# Side-chain swaps in a minibinder against an oyster TIR domain protein

The target was a TIR domain-containing protein from the oyster family Ostreidae, possibly one domain of a longer chain. Its modelled site was a helical surface with adjoining loops, and the binder was a helical protein of 66 residues.

Target sequence: MDNQINQYDAYVIAGDTEEDKLFLETMKSNLESSAFNLRLYIKSRDGPGDFDHQKESEIIMNSCEKIIVVLSRDFTQNEQCMYLLRVAISKSPGFHLRHIIPIHREECLAPSCIRFLTANDYTKEDIRTWFWPRVAACFKKNVINIRTAKKNLPAVVCLPDIIVDSFSSEKQQEWRNN

Starting binder sequence: SLEAEAQQEEDLELILYLLNNAPEMPDEEVERKVRILEREMAKYEPDSPTAQNYKFFIDLVKELKQ

Predicted structure:
């Protein structure tokens, strides 16, 4: 196991409804797949059995690069979600909340403190093909920025891996030809 | 429509190919493939969600080649 500064690419703040659990399964199957190869912290899977405010806050502050916020109509009524969101905001105070990635899993109003952020809207069926790649792309720039700022990491651009099996040989050949 | 969705899936595969390979590709080759994506984007209203997604990824590919 590597001794990286950030063990996870993202902390996932999501509620505990059945709809939240189903959405998290979809998120895991996409973002943690070899196509994108992200490392997510999901408290129901990765955390302690009982919610621990201090432990979760420490993970957000010290072990995660970014914060994914899964928004729903129930989000603001979930005291744990709102607590974690406030911790996430405090991680980089001021106008620059570029580490927060809002996702609307359903039509809902975002909490006022992050409403100004551009959100990823899963409800838009006509552009859903673009959804997971777009979310994954948020991580590409931050990995590059961390590497250049630290100068301790190899000079490798950390892009999402593309599963070659998802491309036909004909299309790959077409793209390689000039 | 099904044809439009199929084209967008093909273009997304091209985008992901570019994101993965552009640093190793000649600038001219990247520019040519980006123009293919720009032509497809131009078929949509500039402020449409589809056009915005094309633009987002095209800009990202260009940043990678800077």
């Amino acid at each position: 196991m590597d001794n990286q500064i950030n063990q996870y690419d993202a902390y996932v703040i999501a509620g505990d409804t059945e709809e939240d659990k189903l959405f998290l399964e979809t998120m895991k199957s996409n973002l943690e797949s070899s196509a994108f190869n992200l490392r997510l912290y999901i408290k129901s899977r990765d955390g302690p059995g009982d919610f621990d405010h201090q432990k979760e806050s420490e993970i957000i502050m010290n072990s995660c690069e970014k914060i994914i916020v899964v928004l729903s109509r129930d989000f603001t009524q979930n005291e744990q979600c709102m607590y974690l969101l406030r911790v996430a905001i405090s991680k980089s105070p001021g106008f620059h909340l570029r580490h927060i990635i809002p996702i609307h899993r359903e039509e809902c109003l975002a909490p006022s403190c992050i409403r100004f952020l551009t959100a990823n809207d899963y409800t838009k069926e006509d552009i859903r093909t673009w959804f997971w790649p777009r979310v994954a792309a948020c991580f590409k720039k931050n990995v590059i920025n961390i590497r250049t700022a630290k100068k301790n990491l190899p000079a490798v651009v950390c892009l999402p891996d593309i599963i070659v099996d998802s491309f036909s040989s004909e299309k790959q050949q077409e793209w390689r030809n000039n | 429509s099904l044809e439009a969705e199929a084209q967008q899936e093909e273009d997304l595969e091209l985008i992901l190919y570019l994101l993965n390979n552009a640093p190793e590709m000649p600038d001219e080759e990247v520019e040519r493939k980006v123009r293919i994506l720009e032509r497809e984007m131009a078929k949509y209203e500039p402020d449409s969600p589809t056009a915005q997604n094309y633009k987002f990824f095209i800009d990202l590919v260009k940043e990678l080649k800077q």

At the start, Gln8, Leu12 and Ile15 of binder helix 1 and Asn53, Tyr54 and Phe57 of helix 3 surrounded target Trp130. The binder also met target Ile127, Thr129, Pro133, Arg134, Ala137 and Lys140.

All structures and effects reported here were computed by a predictive model, not measured. Each variant was made from and compared with the template, the best design up to that point. Every swap was in the binder.

## Helix 3 and helix 1 at the central site

Asn53→Ile with Phe56→Tyr placed the first variant far below the template in predicted binding. On helix 3, Asn53 had rested against target Trp130 and hydrogen-bonded to target Arg134, while Phe56 lay against target Arg134 and Ala137. Isoleucine cannot make that side-chain bond, and tyrosine adds a hydroxyl that may be costly to bury. No reliable pose emerged to distinguish these explanations.

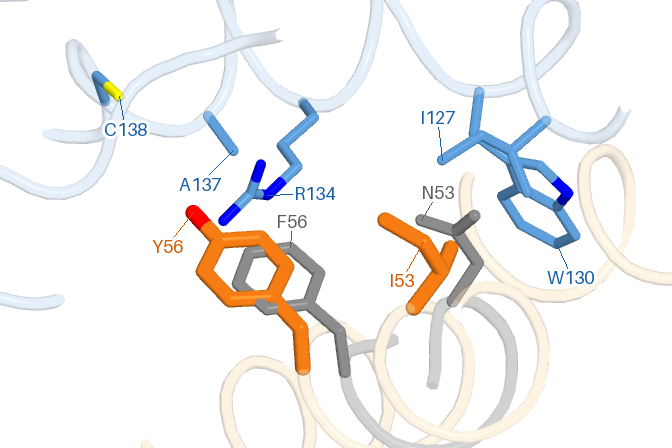
Asn53→Ile and Phe56→Tyr beside target Trp130, Arg134 and Ala137, with old side chains gray, new ones orange and target residues blue. Only one of the repeated predictions is pictured each time, with dashes for its possible hydrogen bonds; the text goes by what most predictions agree on, which may be fewer bonds.

The predicted effect of Leu12→Phe with Phe56→Tyr on binding was strongly detrimental. Leu12, on helix 1, had fitted against target Thr129, Trp130 and Pro133, where a rigid ring may have been too bulky. The binder could not be placed with confidence, and the swap at position 56 remained an equally possible cause.

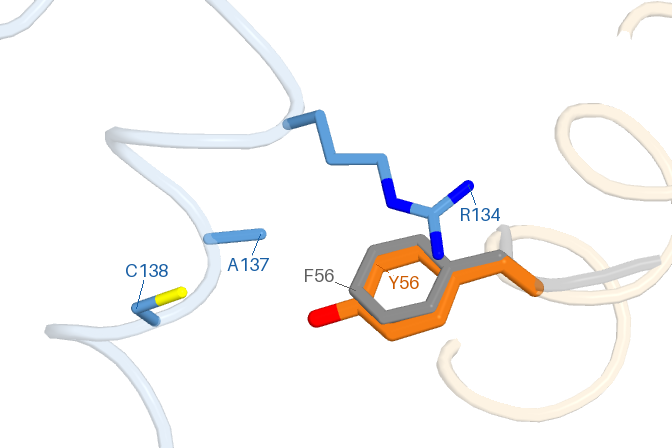
Phe56→Tyr near target Arg134, Ala137 and Cys138.

Judged against the template, Leu12→Phe with Glu13→Gln brought a large reduction in expected binding. Glu13 had only grazed target Phe167, whereas Leu12 was central. Crowding at position 12 was therefore the likelier explanation, although the pose was uncertain and phenylalanine was not tested alone.

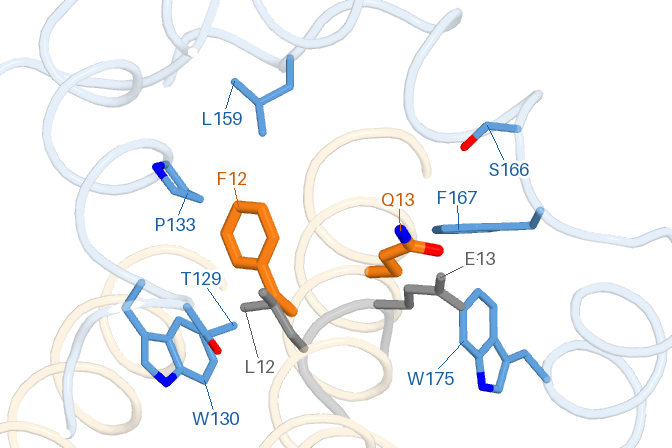
Leu12→Phe and Glu13→Gln with target Thr129, Trp130, Pro133 and Phe167.

Pairing Glu13→Gln with Leu60→Tyr made the binder's modelled hold looser. Leu60, on helix 3, had lightly touched target Ala137, Lys140 and Lys141. In a shifted pose, Tyr60 met target Val143, Gln13 settled against target Phe167, and Leu16 reached target Ile163. New hydrogen bonds joined binder Lys33 to the backbone of target Asn178, and the backbone of binder Leu64 to target Arg147. These gains did not explain the decline; added contacts alone were a poor guide.

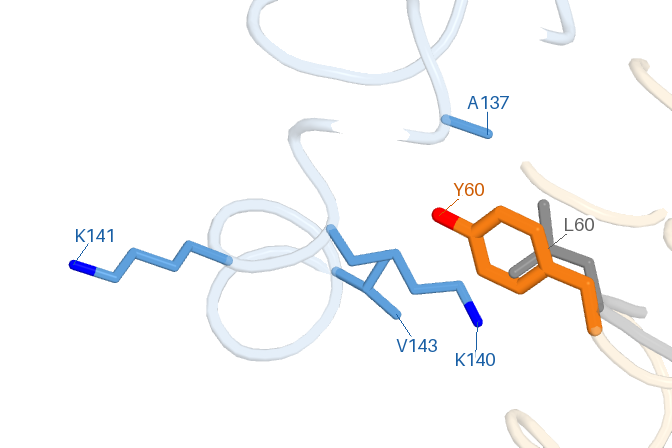
Leu60→Tyr among target Ala137, Lys140, Lys141 and Val143.

Prediction placed Asn53→Met with Gln66→Tyr above the template. The pose shifted, and Met53 gave up the hydrogen bond to target Arg134 while lying against target Ile127, Trp130 and Arg134. Its flexible, nonpolar chain plausibly suited the two hydrophobic residues and the arginine's hydrocarbon stem. Terminal position 66 had no lasting target contact before or after, making Met53 the likelier, though unproven, contributor. Both swaps entered the template.

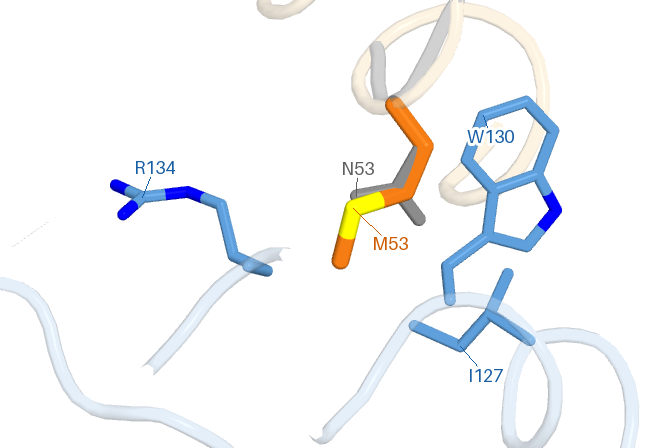
Asn53→Met beside target Ile127, Trp130 and Arg134.

## The residues around target Trp130

The computed effect of Leu12→Phe, Leu19→Ile, Glu24→Asn and Phe57→Met on binding was severely detrimental. Leu19 and Glu24 had made no consistent target contact, but Leu12 and Phe57 had both pressed against target Trp130 and Pro133. Enlarging one and removing the other's ring may have spoiled their joint fit. No dependable pose was available to confirm this.

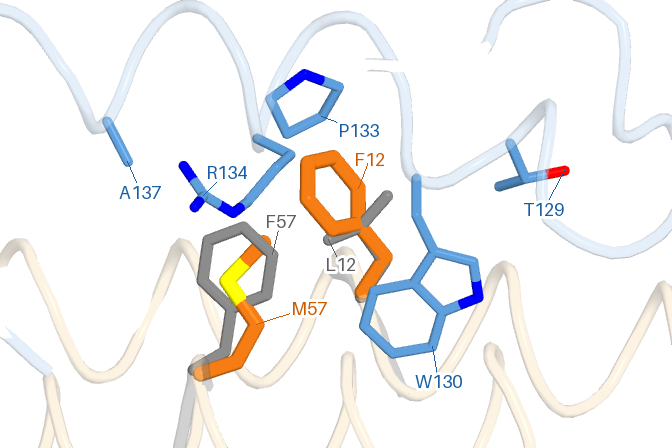
Leu12→Phe and Phe57→Met around target Trp130, Pro133 and Arg134.

Relative to the template, Gln8→Tyr, Glu9→Arg, Leu64→Met and Lys65→Tyr greatly reduced predicted binding. Gln8 had both touched and hydrogen-bonded to target Trp130, and Glu9 had leaned on target Thr129; Leu64 and Lys65 had little or no contact. Tyrosine probably could not reproduce the glutamine's bonding geometry, but with four swaps and an unresolved pose the cause stayed open.

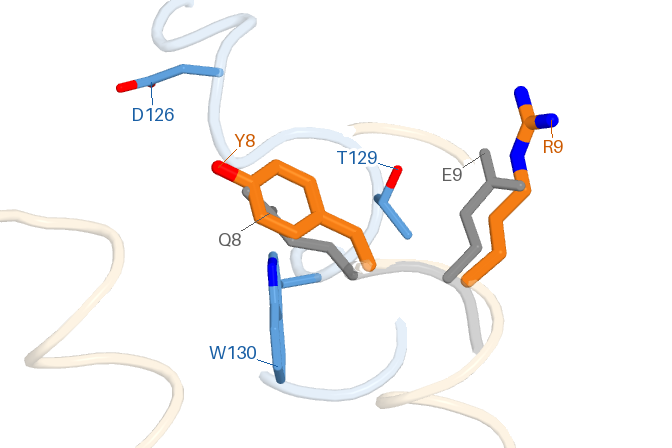
Gln8→Tyr and Glu9→Arg near target Asp126, Thr129 and Trp130.

With Ile15→Asn and Tyr66→Phe, the expected hold on the target was looser. Ile15 had sat firmly against target Trp130, which the polar Asn15 only brushed, and position 66 remained uninvolved. Loss of nonpolar cover on the tryptophan ring was the simplest reading. A new contact between binder Glu10 and target Lys171 evidently did not compensate.

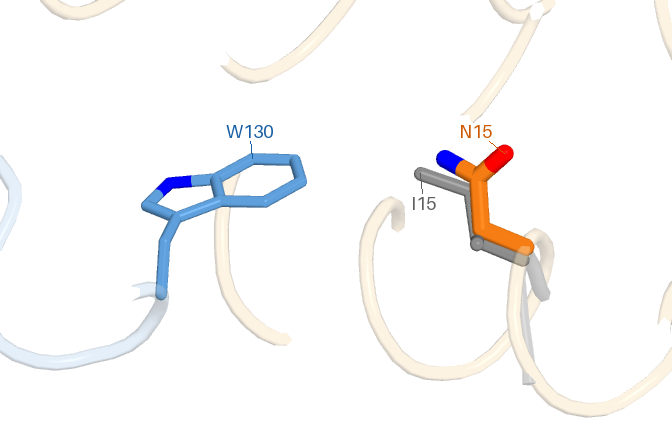
Ile15→Asn next to target Trp130.

The combination of Glu9→Asn, Ile15→Glu, Phe56→Ile and Lys65→Glu fell far below the template in modelled binding. It put a charge where Ile15 had covered target Trp130, removed the ring that had met target Arg134 and Ala137, and shortened the side chain beside target Thr129. The binder's placement was unreliable, but the result was consistent with a nonpolar preference at position 15.

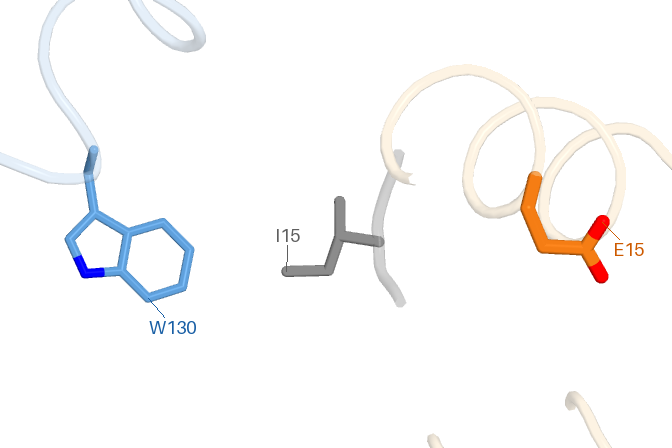
Ile15→Glu next to target Trp130.

## Helix 3 and the flanks of the site

The predicted effect of Thr50→Ile with Leu64→Ala on binding was favorable. Both lay on helix 3. Position 50 skimmed target Asp126 and Ile127 with either side chain, while Ala64 lost the leucine's faint contact with target Arg147. The contacts did not account for the gain, although isoleucine may have offered a better nonpolar neighbor to target Ile127. Both swaps were carried forward.

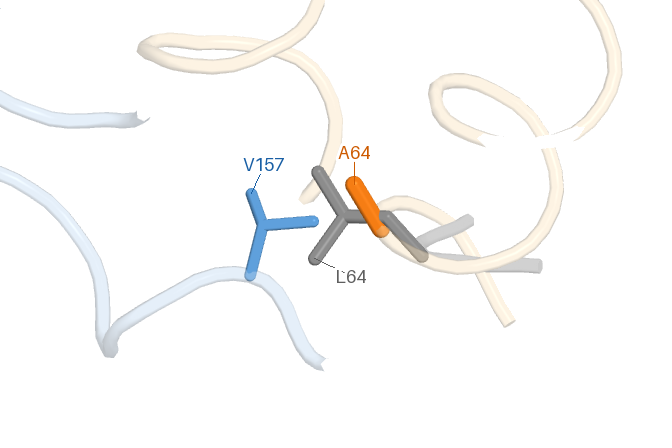
Leu64→Ala shown with target Val157.

Against this template, Ile15→Met, Leu16→Lys, Pro23→Met and Ile50→Asp produced a steep reduction in computed binding. Leu16 and Pro23 had lacked stable target contacts. Met15 changed the shape presented to target Trp130, and Asp50 introduced a negative charge where isoleucine had bordered target Asp126. Poorer fit and charge repulsion were both plausible, but no trustworthy pose was obtained.

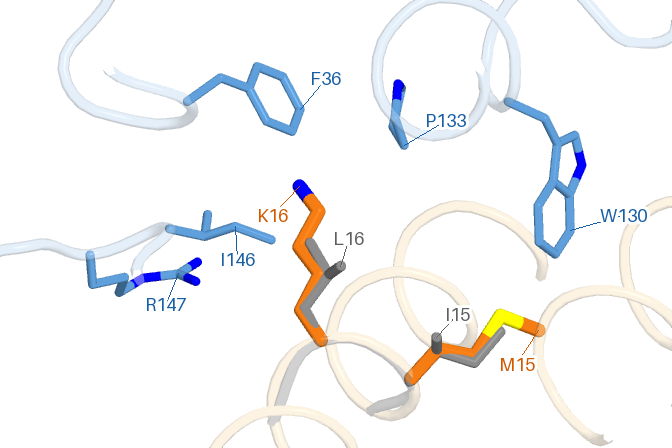
Leu16→Lys and Ile15→Met with target Phe36, Trp130 and Pro133.

After Leu19→Lys, Asn21→Tyr, Met53→Leu and Leu60→Lys, the predicted hold was much looser. Leu19 had grazed target Val143 and Ile144, and Leu60 target Ala137 and Val143, so both lysines brought charge toward nonpolar surfaces. Leu53 also altered a central contact, whereas Asn21 had no regular partner. The pose was poorly defined, and no single swap could be blamed.

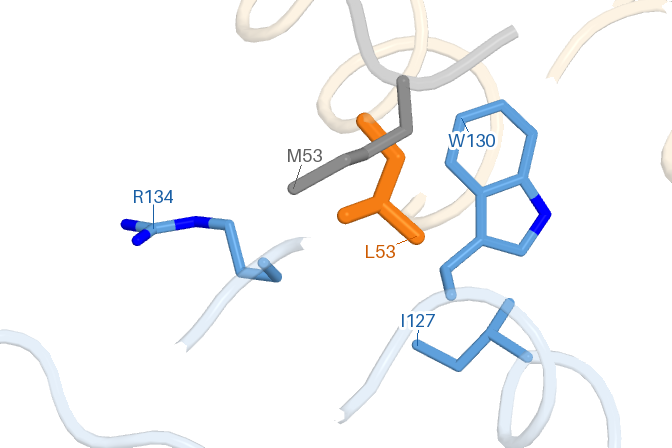
Met53→Leu beside target Ile127, Trp130 and Arg134.

Met53→Leu with Leu60→Arg ranked below the template in expected binding. The pose moved, but Leu53 kept the methionine's partners, target Ile127, Trp130 and Arg134. Arg60 lost the light contacts with target Ala137 and Val143. Either branched leucine fitted the same surface less well, or position 60 was ill suited to a long, charged side chain.

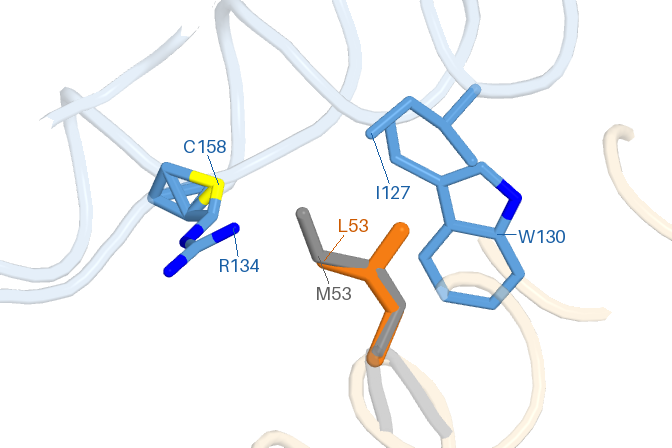
Met53→Leu with target Ile127, Trp130, Arg134 and Cys158.

The modelled effect of Leu19→Val with Tyr54→Leu on binding was highly detrimental. Tyr54 had been one of the helix 3 residues against target Trp130, while Leu19 had only marginal contact with target Val143 and Ile144. Loss of the aromatic ring seemed the more probable cause, an inference from the template because the variant had no convincing pose.

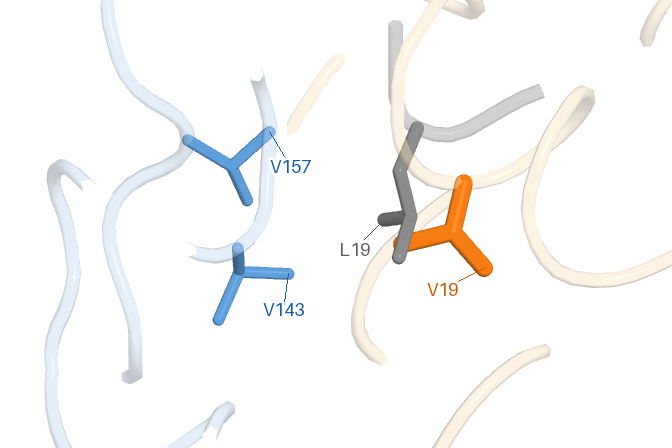
Leu19→Val near target Val143 and Val157.

## Along helix 1

Compared with the template, Leu2→Glu, Glu9→Lys, Asn20→Asp and Pro23→Ala gave an improvement in predicted binding. Lys9 lay against target Thr129, which Glu9 had by then only brushed, and in the shifted pose the unchanged Leu16 reached target Phe36. Asp20 lost a faint contact with target Ile146, and positions 2 and 23 had no steady partners. Lysine's longer chain may have helped, as may replacing proline with helix-favoring alanine. All four swaps joined the template, their contributions unseparated.

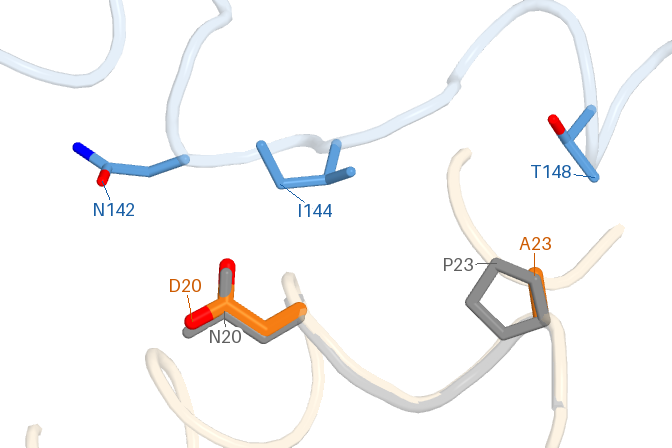
Asn20→Asp and Pro23→Ala with target Asn142, Ile144 and Thr148.

Lys9→Glu, Leu16→Asn, Glu28→Lys and Ile50→Thr together loosened the computed hold. As the pose shifted, Glu9 kept only slight contact with target Thr129, and Asn16 no longer engaged target Phe36. Position 28, on helix 2, remained uninvolved, and position 50 still skimmed target Asp126, Ile127 and Trp130. Both recently gained contacts had thus weakened or vanished, which suggested that one or both mattered.

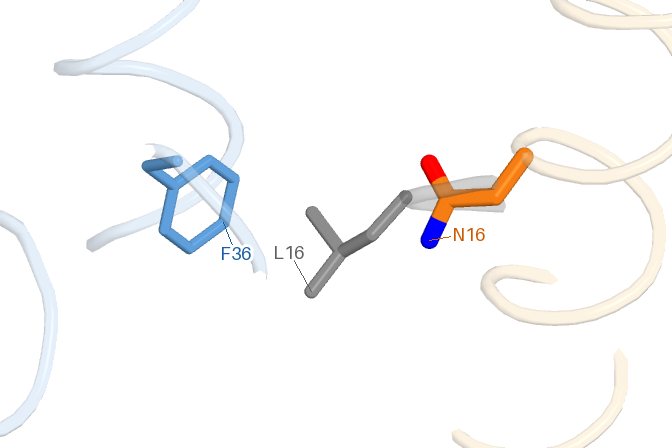
Leu16→Asn beside target Phe36.

## The middle and ends of helix 3

The calculation put Phe56→Leu with Phe57→Ile far below the template. Between them, the two rings had covered target Trp130, Pro133, Arg134 and Ala137. The smaller replacements were still hydrophobic, yet yielded no reliable pose. This suggested that at least one position needed the size or flat face of an aromatic ring.

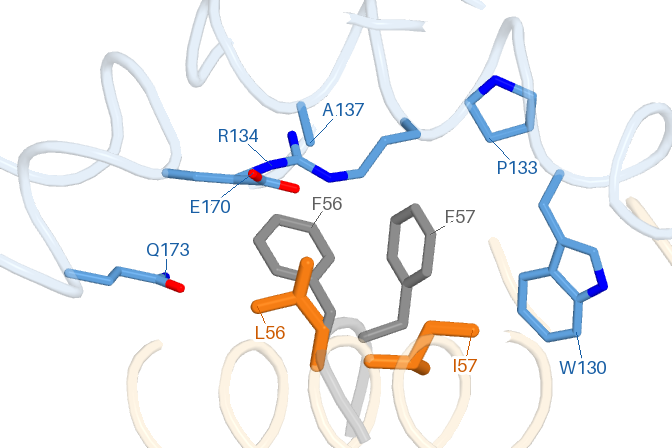
Phe56→Leu and Phe57→Ile with target Trp130, Pro133, Arg134 and Ala137.

The expected effect of Pro49→Val with Glu63→Ile on binding was strongly detrimental. Val49 retained the proline's contact with target Ile127, and Ile63 reached target Val143, where glutamate had made no lasting contact. However, the pose shifted and binder Glu5 lost its hydrogen bond to target Thr129. Proline may have shaped the start of helix 3, or the new hydrophobic contact may have drawn the binder out of position.

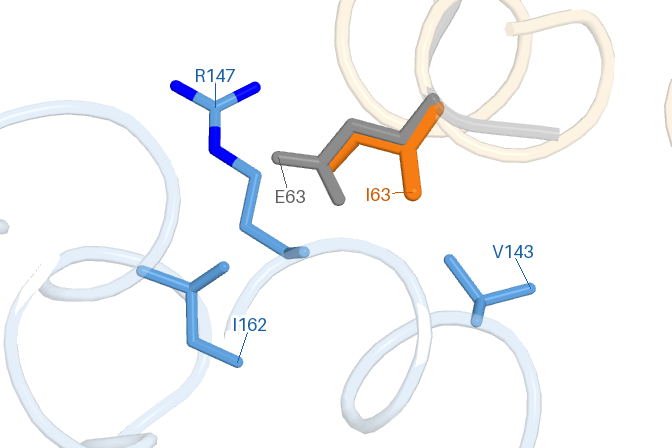
Glu63→Ile near target Val143, Arg147 and Ile162.

## The whole interface

The best design was the template carrying Leu2→Glu, Glu9→Lys, Asn20→Asp, Pro23→Ala, Thr50→Ile, Asn53→Met, Leu64→Ala and Gln66→Tyr. Its predicted binding was far better than that of the starting binder, and its interface was modelled with confidence.

Final binder sequence: SEEAEAQQKEDLELILYLLDNAAEMPDEEVERKVRILEREMAKYEPDSPIAQMYKFFIDLVKEAKY

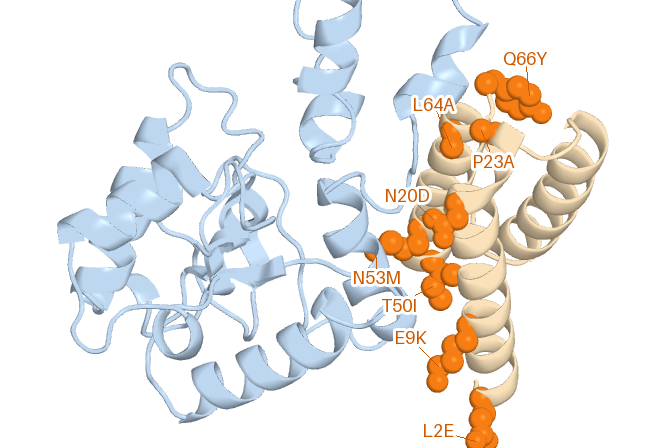
The final complex, with the target pale blue, the binder pale orange and side chains that differ from the start as orange spheres.

The predictions favored a largely nonpolar enclosure for target Trp130. Binder helix 1 supplied aliphatic Leu12 and Ile15 and the hydrogen-bonding Gln8. Helix 3 supplied flexible Met53 and aromatic Tyr54 and Phe57, with the Phe56 ring extending over target Arg134 and Ala137. At the edges, the favored design set Pro49 against target Ile127 and Leu16 against target Phe36, while Lys9 and a hydrogen bond from Glu5 engaged target Thr129.

The predictions disfavored variants with phenylalanine at binder position 12, polar or charged residues at 15 or 16, tyrosine at 56, aliphatic replacements for the helix 3 rings, or tyrosine or a positive charge at 60. Variants replacing Gln8 or Pro49 also fared poorly. Because every variant combined swaps, these preferences remained inferences. Overall, the modelled results favored preserving the size and shape of the core side chains and placing methionine at 53, over reaching for extra contacts near target Val143.